# Tuning an antibody Fv against an actinomycete helix-turn-helix protein

The target, a helix-turn-helix domain-containing protein from Actinomycetes: MGTAEKFRMFEDLDEDLPDLLVKLRGKASHKQVAEVAGVRPIRIRELESGVDHPENLKTLGKVLKAYRVRLGVALPTSGR

The starting antibody Fv: VH: QVQLQQSGAELVRPGTSVKISCKASGYTFTDYYMGWVKQRPGHGLEWIGDIDPMDGDTNYNEKFKGKATLTADTSSSTAYMQLSSLTSEDSAVYFCATLYRGRYYWGQGTTLTVSS VL: DIQMTQSSSSFSVSLGDRTTITCKASEDIDSYLAWFQQKPGNAPRLLISGASNLKTGVPSRFSGSGSGKDYTLSITSLQTEDVATYYCQQYNDELLTFGGGTKLEIK

Structure prediction before any mutation:
């Protein structure tokens, strides 16, 4: 495990996740990330630009793995 | 408010070159590809190619290799398309376009007329 | 390059009618297919991506379907504002290509 994990809560997944992916890429090019993720650069362009496709979940998985980032869900509070 | 502002109409002679500009605002220019599209009267849309402004990487459709050259200036947030060895077949409206947050944004178009 | 063919260049259609526009790819494009609408004097507008995913703000009377090489755009109740030219576009690879366009006209 990493020594510190930073979490982000998405308010609107359709808008916030593409924006996060752009931020995670930072100054790297689409081509550089595509090589590490094992996808074509256009698949990254689609995710970041909000273009839908049935295979987007698989592509997202490969890209997040390349960034060493994990997705999680906050379960409903069961509190007591 | 994403805007793409293209340079004005061009009237040029055959055999010359022209450079069309597309200035981007309202988003981070280096984060998204810029595409270029040709449209002739009575013809459909043709995708010329695109450029990643982050590193200058380009893709060109085969029809436009040797005809179009795409560049980007990150300091001015401006993409450029140079068209060389102009003929009457190059007379068209040219658009720049970018896909941002699920929507395409287009420049206003630049009309190129190649006349002898 | 992947060739995109729209076999009909134009249709004359009555208001309220259902109409279907077809698009055929020269090879399997795995549903990496978009539909655009363009009205005279305007830039194209993205309607559908991923063959069937309607973009936000596009009326629900538009739908897309298909797989492999064969794709369709349907309009179930044609309105006056739907009079336009419709283009398919493949984005299976980085060398994007459009179909030739299909113009809808009112009878």
């Amino acid at each position: 495990m990493g020594t510190a994990e930073k979490f982000r809560m998405f308010e609107d997944l359709d808008e916030d996740l593409p924006d996060l992916l752009v931020k995670l890429r930072g100054k790297a090019s689409h081509k550089q990330v595509a090589e590490v993720a094992g996808v074509r650069p256009i698949r990254i362009r689609e995710l970041e630009s909000g273009v839908d496709h049935p295979e987007n979940l698989k592509t997202l998985g490969k890209v997040l793995k390349a960034y060493r980032v994990r997705l999680g869900v906050a379960l409903p509070t069961s509190g007591r | 408010q994403v805007q793409l502002q293209q340079s004005g109409a061009e009237l040029v002679r055959p055999g010359t070159s022209v450079k069309i500009s597309c200035k981007a605002s309202g988003y981070t220019f280096t984060d998204y590809y810029m595409g270029w599209v040709k449209q002739r009267p009575g013809h459909g849309l043709e995708w010329i190619g695109d450029i990643d402004p982050m590193d200058g990487d380009t893709n060109y459709n085969e029809k436009f290799k040797g005809k179009a050259t795409l560049t980007a200036d990150t300091s001015s947030s401006t993409a450029y398309m140079q068209l060389s060895s102009l003929t009457s077949e190059d007379s068209a409206v040219y658009f720049c376009a970018t896909l941002y947050r699920g929507r395409y944004y287009w420049g206003q178009g630049t009309t190129l007329t190649v006349s002898s | 390059d992947i060739q995109m063919t729209q076999s009909s260049s134009s249709f004359s259609v009555s208001l309220g009618d259902r109409t279907t526009i077809t698009c055929k790819a020269s090879e399997d494009i795995d549903s990496y297919l978009a539909w655009f609408q363009q009205k005279p004097g305007n830039a194209p507008r993205l309607l559908i991506s991923g063959a069937s995913n309607l973009k936000t703000g596009v009326p629900s009377r538009f739908s897309g379907s298909g797989s492999g090489k064969d794709y369709t755009l349907s309009i179930t109740s044609l309105q006056t504002e739907d009079v336009a030219t419709y283009y398919c576009q493949q984005y299976n690879d980085e060398l994007l290509t459009f179909g030739g366009g299909t113009k809808l006209e009112i009878k």

Heavy- and light-chain residues carry the prefixes H: and L:, numbered sequentially along each chain, and unprefixed residues belong to the target. Every structure and outcome here was computed rather than measured.

The site spanned helices and loops from Asp19 to Glu55. In the starting model, the heavy chain covered Val22, the loop around Ser29, His30 and Arg45, with CDR-H3 reaching Asp19 and Ser49. The light chain faced Arg40, Ile42, Arg43, Glu46 and the loop from Val51 to His53.

## Step 1: L:S49P

Under L:S49P, the predicted affinity did not move. This framework serine had hydrogen-bonded to the Asp52 backbone, whereas proline rested against Val51. L:Lys55 lost its salt bridge to Asp52, while L:Ser31 and L:Asn53 found new hydrogen bonds to the same loop. Gains and losses apparently balanced, and the starting design remained the running best.

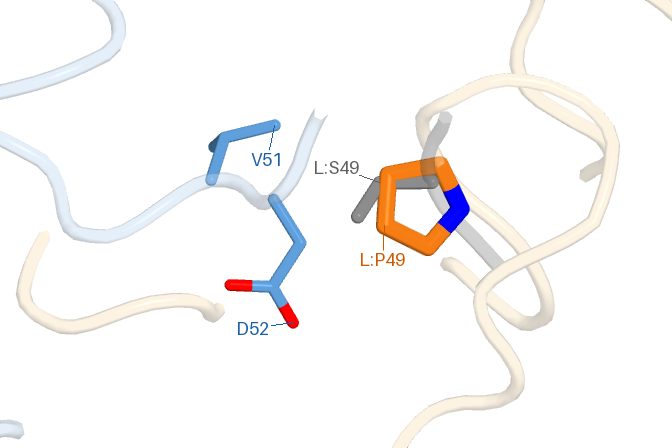
L:S49P near Val51 and Asp52, with the old side chain in gray, the new one in orange and target residues in blue. In every panel, a dashed line is a polar contact in that particular model; only those that persist from model to model count as bonds in the text.

## Step 2: L:Y32K

Introduced into CDR-L1, L:Y32K left the modelled affinity about the same. The tyrosine had lain against Arg43, Glu46 and His53. Lysine formed salt bridges with Glu46 and Asp52, but gave up His53 and put its charge near Arg43, which probably offset the benefit. The change was not kept.

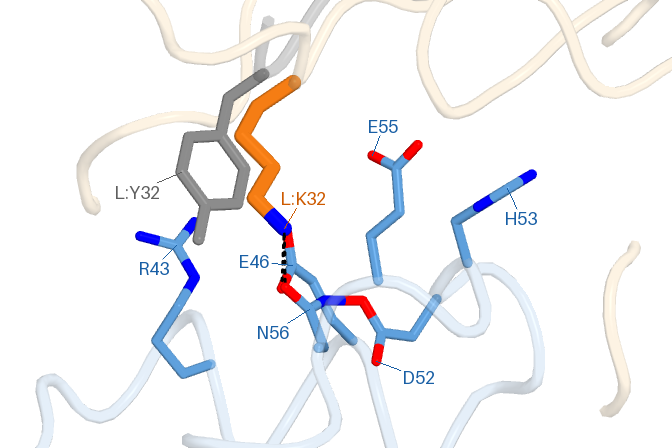
L:Y32K among Arg43, Glu46, Asp52, His53 and Glu55.

## Step 3: H:Y32K

Predicted binding after H:Y32K was weaker. In CDR-H1, the ring had covered Val22. Lysine instead hydrogen-bonded to the Glu48 backbone, and H:Leu99 lost its backbone bond to Ser49. A flexible polar contact seemed a poor exchange for covering a hydrophobic side chain, and the tyrosine stayed.

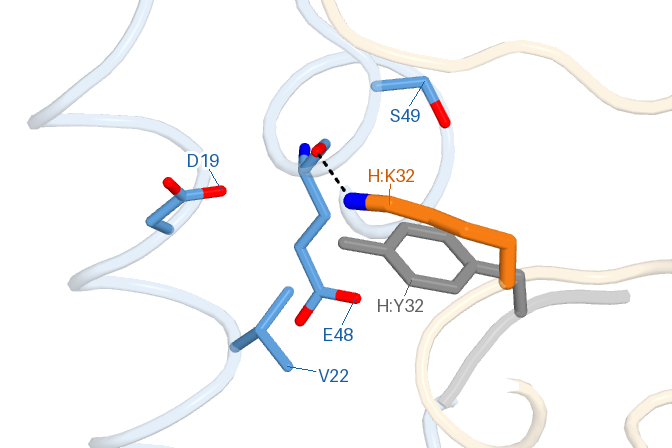
H:Y32K with Asp19, Val22, Glu48 and Ser49.

## Step 4: H:L99F

Checked in silico, H:L99F looked like a downgrade and was dropped. Phenylalanine kept the contacts this CDR-H3 leucine had made with Ser49 and Val51. The losses lay elsewhere, in the bonds from H:Asp52 to the His30 backbone and from L:Lys55 to the Gly50 backbone. The larger ring may have shifted how the Fv sat.

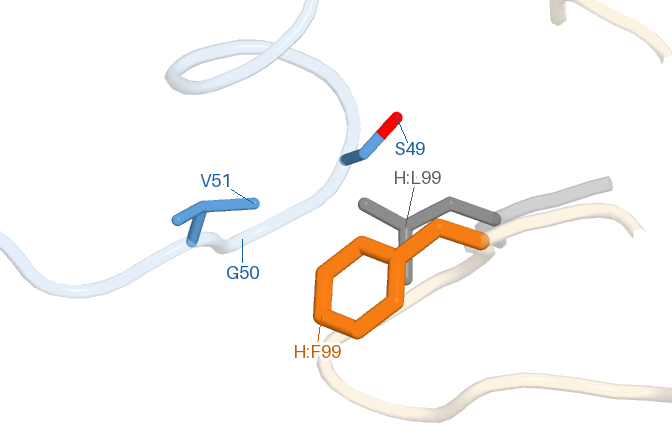
H:L99F beside Ser49, Gly50 and Val51.

## Step 5: H:Y33E

With H:Y33E, the computed affinity fell. This CDR-H1 tyrosine had lain against both His30 and Arg45. Glutamate paired with Arg45 but left His30, and the existing salt bridge from H:Asp50 to Arg45 disappeared, as did the contact of H:Tyr32 with Val22. The new ion pair seemed merely to replace an old one, at the cost of the ring. The change was set aside.

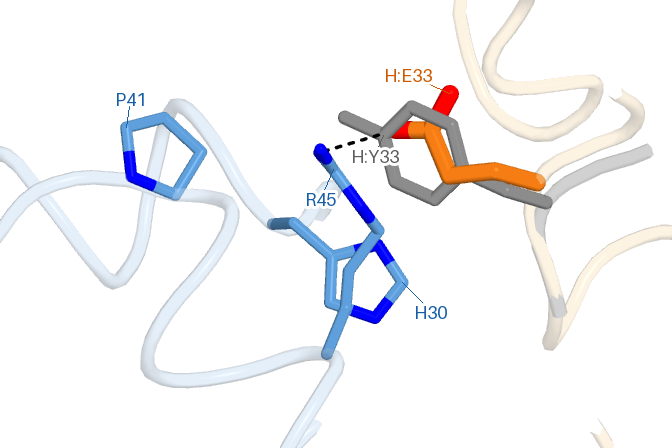
H:Y33E with His30, Pro41 and Arg45.

## Step 6: L:E94D

Placed in CDR-L3, L:E94D improved the predicted affinity. Glutamate had touched Ile42 and hydrogen-bonded to its backbone. Aspartate did the same and also reached Pro41. These residues begin a helix, where exposed backbone NH groups welcome a carboxylate, and the shorter side chain plausibly fitted there more snugly. This design became the running best.

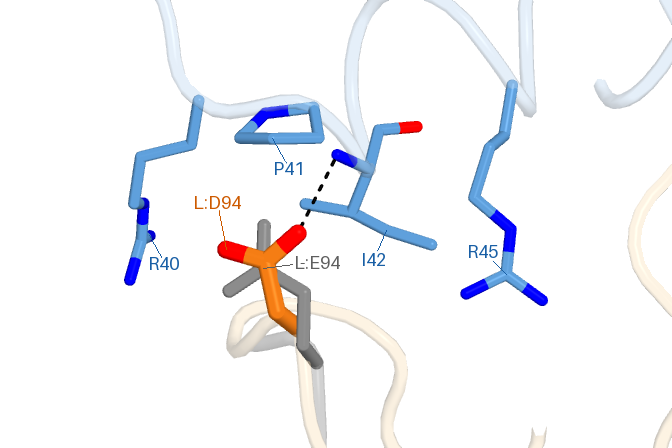
L:E94D with Arg40, Pro41, Ile42 and Arg45.

## Step 7: H:L99R

Binding after H:L99R was predicted to be weaker. Arginine preserved the leucine's contacts with Ser49 and Val51 but found no salt bridge, and L:Ser49, L:Gly50 and L:Lys55 lost hydrogen bonds to the backbone of the neighbouring target loop. As with phenylalanine, a larger residue here appeared to unsettle other contacts, so leucine stayed.

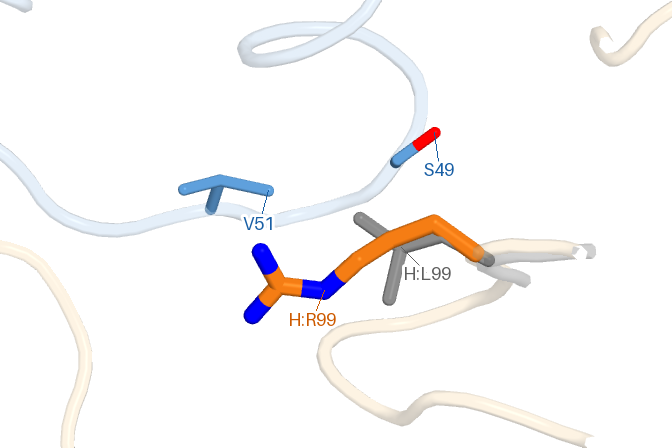
H:L99R beside Ser49 and Val51.

## Step 8: L:S31Y

In the calculation, L:S31Y came out as a downgrade. The CDR-L1 serine had only grazed His53, while tyrosine lay against Pro54. Aromatic rings often sit well on proline, and nothing was lost elsewhere, so the contacts did not explain the result. The change was not carried forward.

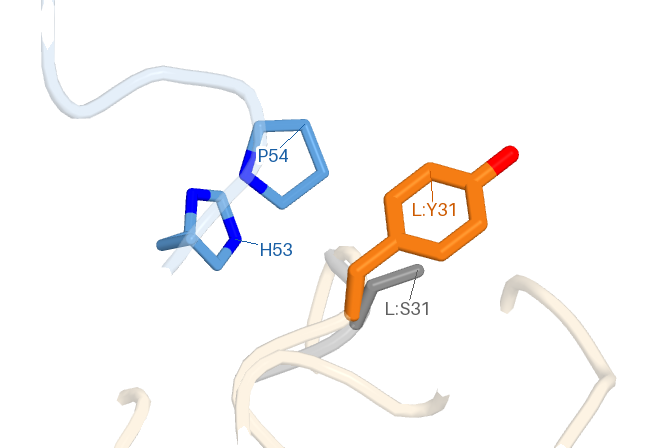
L:S31Y near His53 and Pro54.

## Step 9: H:Y33L

Under H:Y33L, the predicted affinity dropped sharply. Leucine still touched His30 and Arg45, yet the H:Asp50 salt bridge to Arg45 vanished again, along with light-chain hydrogen bonds to the Asp52 backbone. Since both replacements broke that bridge, the tyrosine ring probably helped hold Arg45 in position, and it was retained.

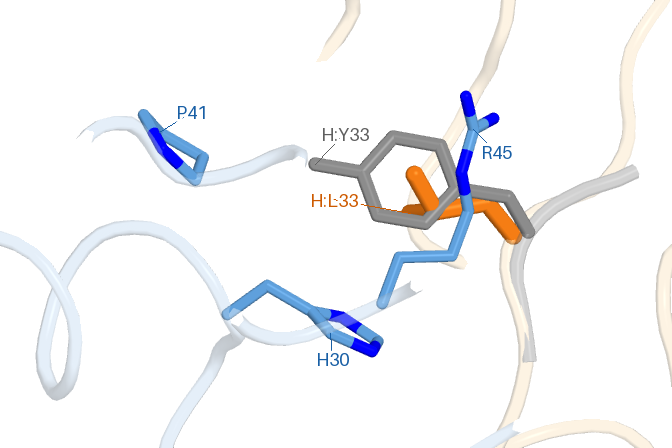
H:Y33L with His30, Pro41 and Arg45.

## Step 10: L:Y32V

Introduced into the running best, L:Y32V roughly conserved the modelled affinity. Valine kept the tyrosine's contact with His53 but reached neither Arg43 nor Glu46. Elsewhere, hydrogen bonds to the target loop rearranged, and H:Asp57 gained a salt bridge to Lys31, which may have compensated. The ring looked dispensable, but valine offered no advantage and was not kept.

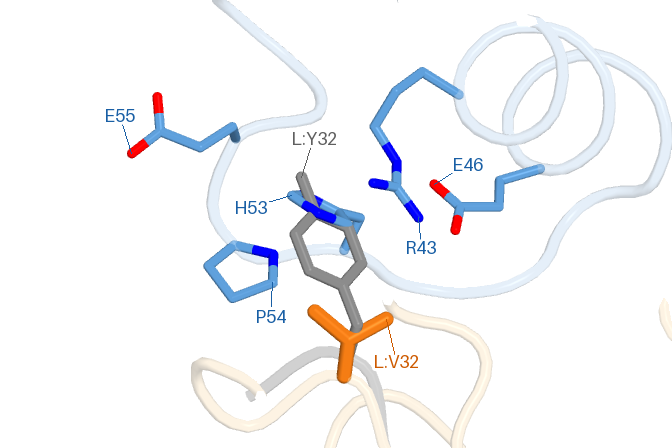
L:Y32V among Arg43, Glu46, His53, Pro54 and Glu55.

## Step 11: L:D94K

Predicted binding after L:D94K was far weaker. The aspartate's contacts with Pro41 and Ile42 disappeared, including the backbone hydrogen bond, and lysine made no lasting contact of its own. A positive charge was probably unwelcome at the start of a helix bearing several arginines. Aspartate stayed.

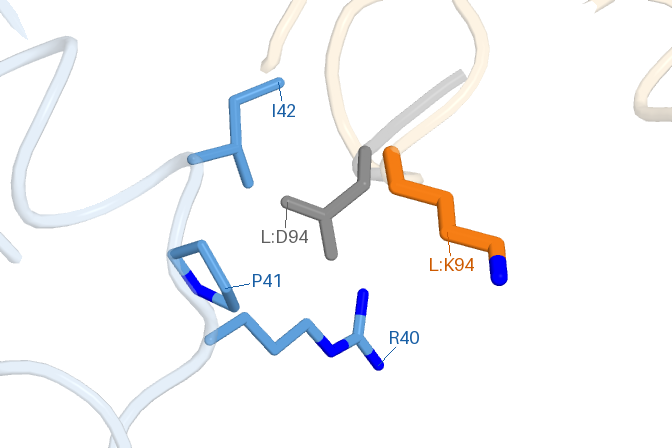
L:D94K near Arg40, Pro41 and Ile42.

## Step 12: L:D94F

Assessed computationally, L:D94F looked like a step down and was discarded. The ring lay against Pro41, Ile42 and Arg45, but could not supply the aspartate's hydrogen bond to the Ile42 backbone. H:Asp50 also lost its bridge to Arg45. Broader coverage, even with new hydrogen bonds from H:Tyr104 and L:Asn92, apparently did not repay those losses.

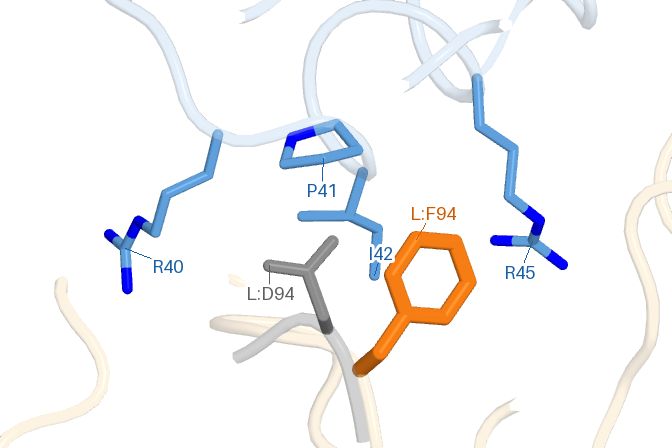
L:D94F with Arg40, Pro41, Ile42 and Arg45.

## Step 13: H:N59D

With H:N59D, the computed affinity declined. This CDR-H2 asparagine had just brushed Arg45, and aspartate made no stable target contact despite its complementary charge. Several light-chain hydrogen bonds to the Gly50 and Asp52 backbone were also lost, though the contacts did not show why. The running best was unchanged.

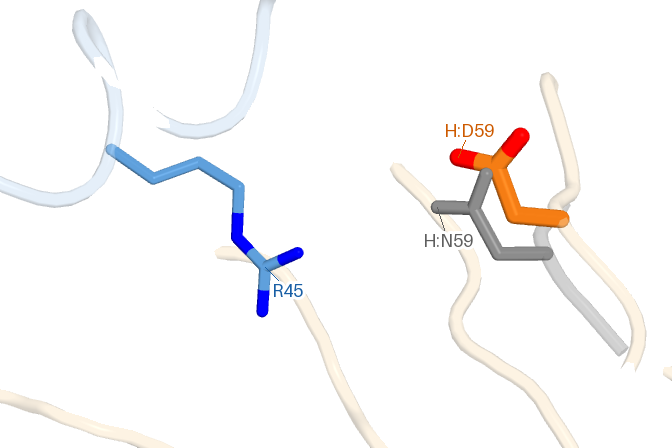
H:N59D near Arg45.

## Step 14: L:Y32R

Put into the binder, L:Y32R raised the predicted affinity. Arginine kept the tyrosine's contacts with Arg43, Glu46 and His53, and added salt bridges to Glu46 and Glu55 and a hydrogen bond to His53. Its long, flat-ended side chain seemed to combine coverage with charge pairing, as neither lysine nor valine had. That apparently outweighed its closeness to Arg43, the approach of L:Asp30 to Glu55 and the loss of some CDR-H3 backbone bonds to Ser49. The change joined L:E94D in the running best.

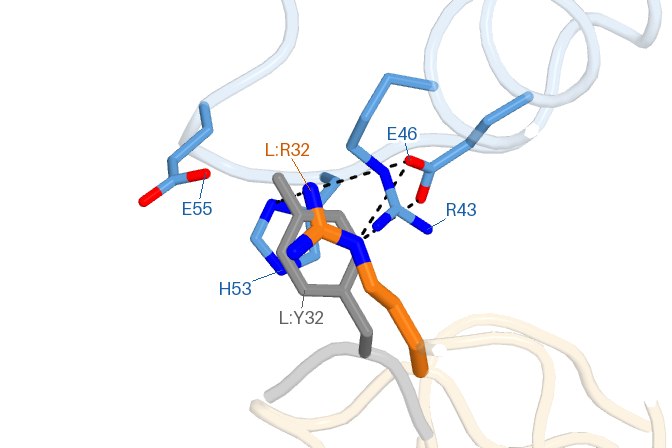
L:Y32R among Arg43, Glu46, His53 and Glu55.

## Step 15: L:N53L

Binding after L:N53L was expected to be weaker. In CDR-L2, asparagine had only skimmed Asp52, whereas leucine pressed against it. L:Arg32 lost its bridge to Glu55, although H:Leu99 recovered contacts and H:Asp57 paired with Lys31. The lost bridge and a nonpolar group beside a carboxylate were both plausible costs. Asparagine was retained.

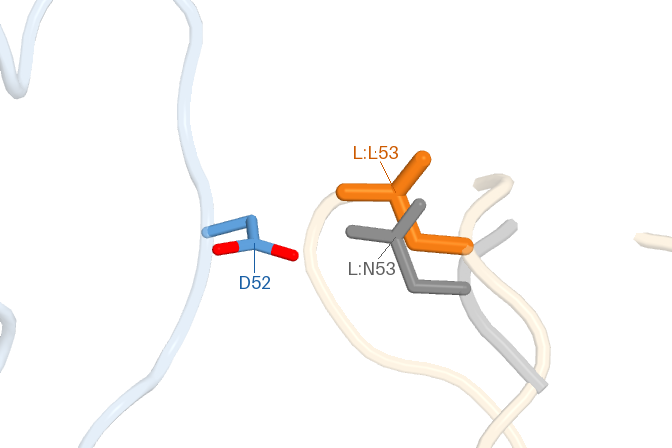
L:N53L beside Asp52.

## Step 16: L:S49F

Checked in silico, L:S49F looked like an upgrade. By this stage the serine made only marginal contact with Val51. Phenylalanine settled against it without disturbing anything else. Proline had also touched Val51, in the starting design, but with less nonpolar surface to offer and with losses nearby. The gain probably came from burying the valine at little cost, and the change entered the running best.

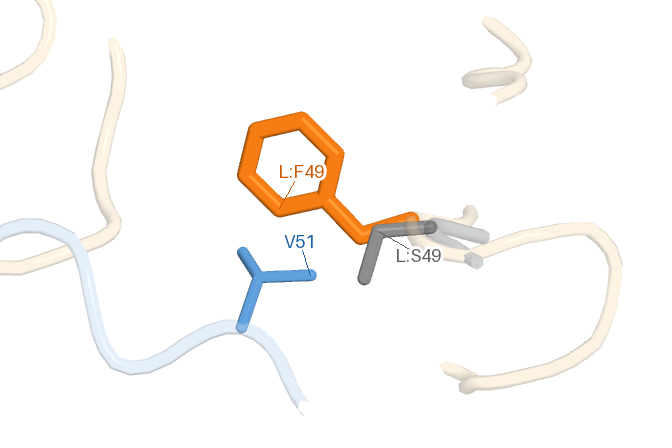
L:S49F beside Val51.

## Step 17: L:D94T

Under L:D94T, the predicted affinity moved downward. Threonine only grazed Ile42 and Arg45 and lost the aspartate's hydrogen bond to the Ile42 backbone. A small polar residue was apparently not enough, since only the carboxylates had made that bond. The change was not kept.

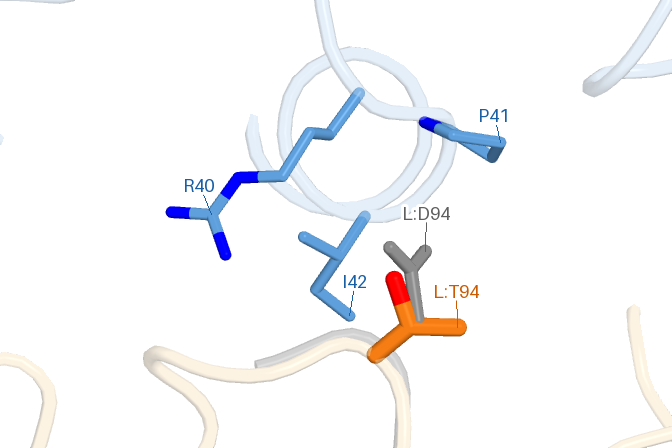
L:D94T near Arg40, Pro41 and Ile42.

## The resulting design

The best design overall carried L:Y32R, L:S49F and L:E94D, with the heavy chain unchanged. It was predicted to bind far better than the start, and its interface was modelled with confidence.

Its sequence: VH: QVQLQQSGAELVRPGTSVKISCKASGYTFTDYYMGWVKQRPGHGLEWIGDIDPMDGDTNYNEKFKGKATLTADTSSSTAYMQLSSLTSEDSAVYFCATLYRGRYYWGQGTTLTVSS VL: DIQMTQSSSSFSVSLGDRTTITCKASEDIDSRLAWFQQKPGNAPRLLIFGASNLKTGVPSRFSGSGSGKDYTLSITSLQTEDVATYYCQQYNDDLLTFGGGTKLEIK

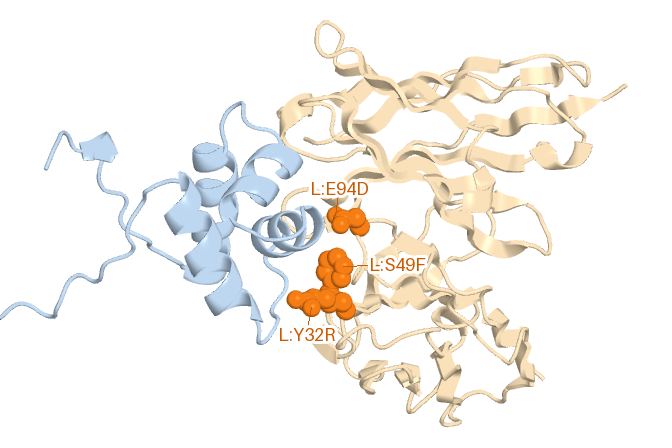
The whole final complex, with the target in pale blue, the binder in pale orange and the side chains that differ from the start as orange spheres.

## What this target wants from a binder

On the light chain, the predictions favored a short carboxylate at L:94 to meet the Ile42 backbone, arginine at L:32 to cover His53 while pairing with Glu46 and Glu55, and a large hydrophobic ring at L:49 against Val51. Nearby, L:Tyr91, L:Asn92 and L:Asp93 engaged Arg40 and Arg43.

On the heavy chain, they favored the original residues: H:Tyr32 over Val22, H:Tyr33 against His30 and Arg45, and a modestly sized leucine at H:99 beside Ser49. H:Asp50 paired with Arg45, H:Arg101 paired with Asp19, and H:Asp52, H:Met54 and H:Asp55 held the stretch from Lys27 to His30, although these positions were never varied.

The predictions argued most strongly against lysine at L:94 and leucine in place of H:Tyr33. They also disfavored extra bulk at H:99 or L:31, a nonpolar residue at L:53 and an added acid at H:59. Every change that broke the bridge from H:Asp50 to Arg45 was predicted to weaken binding, whatever it gained elsewhere.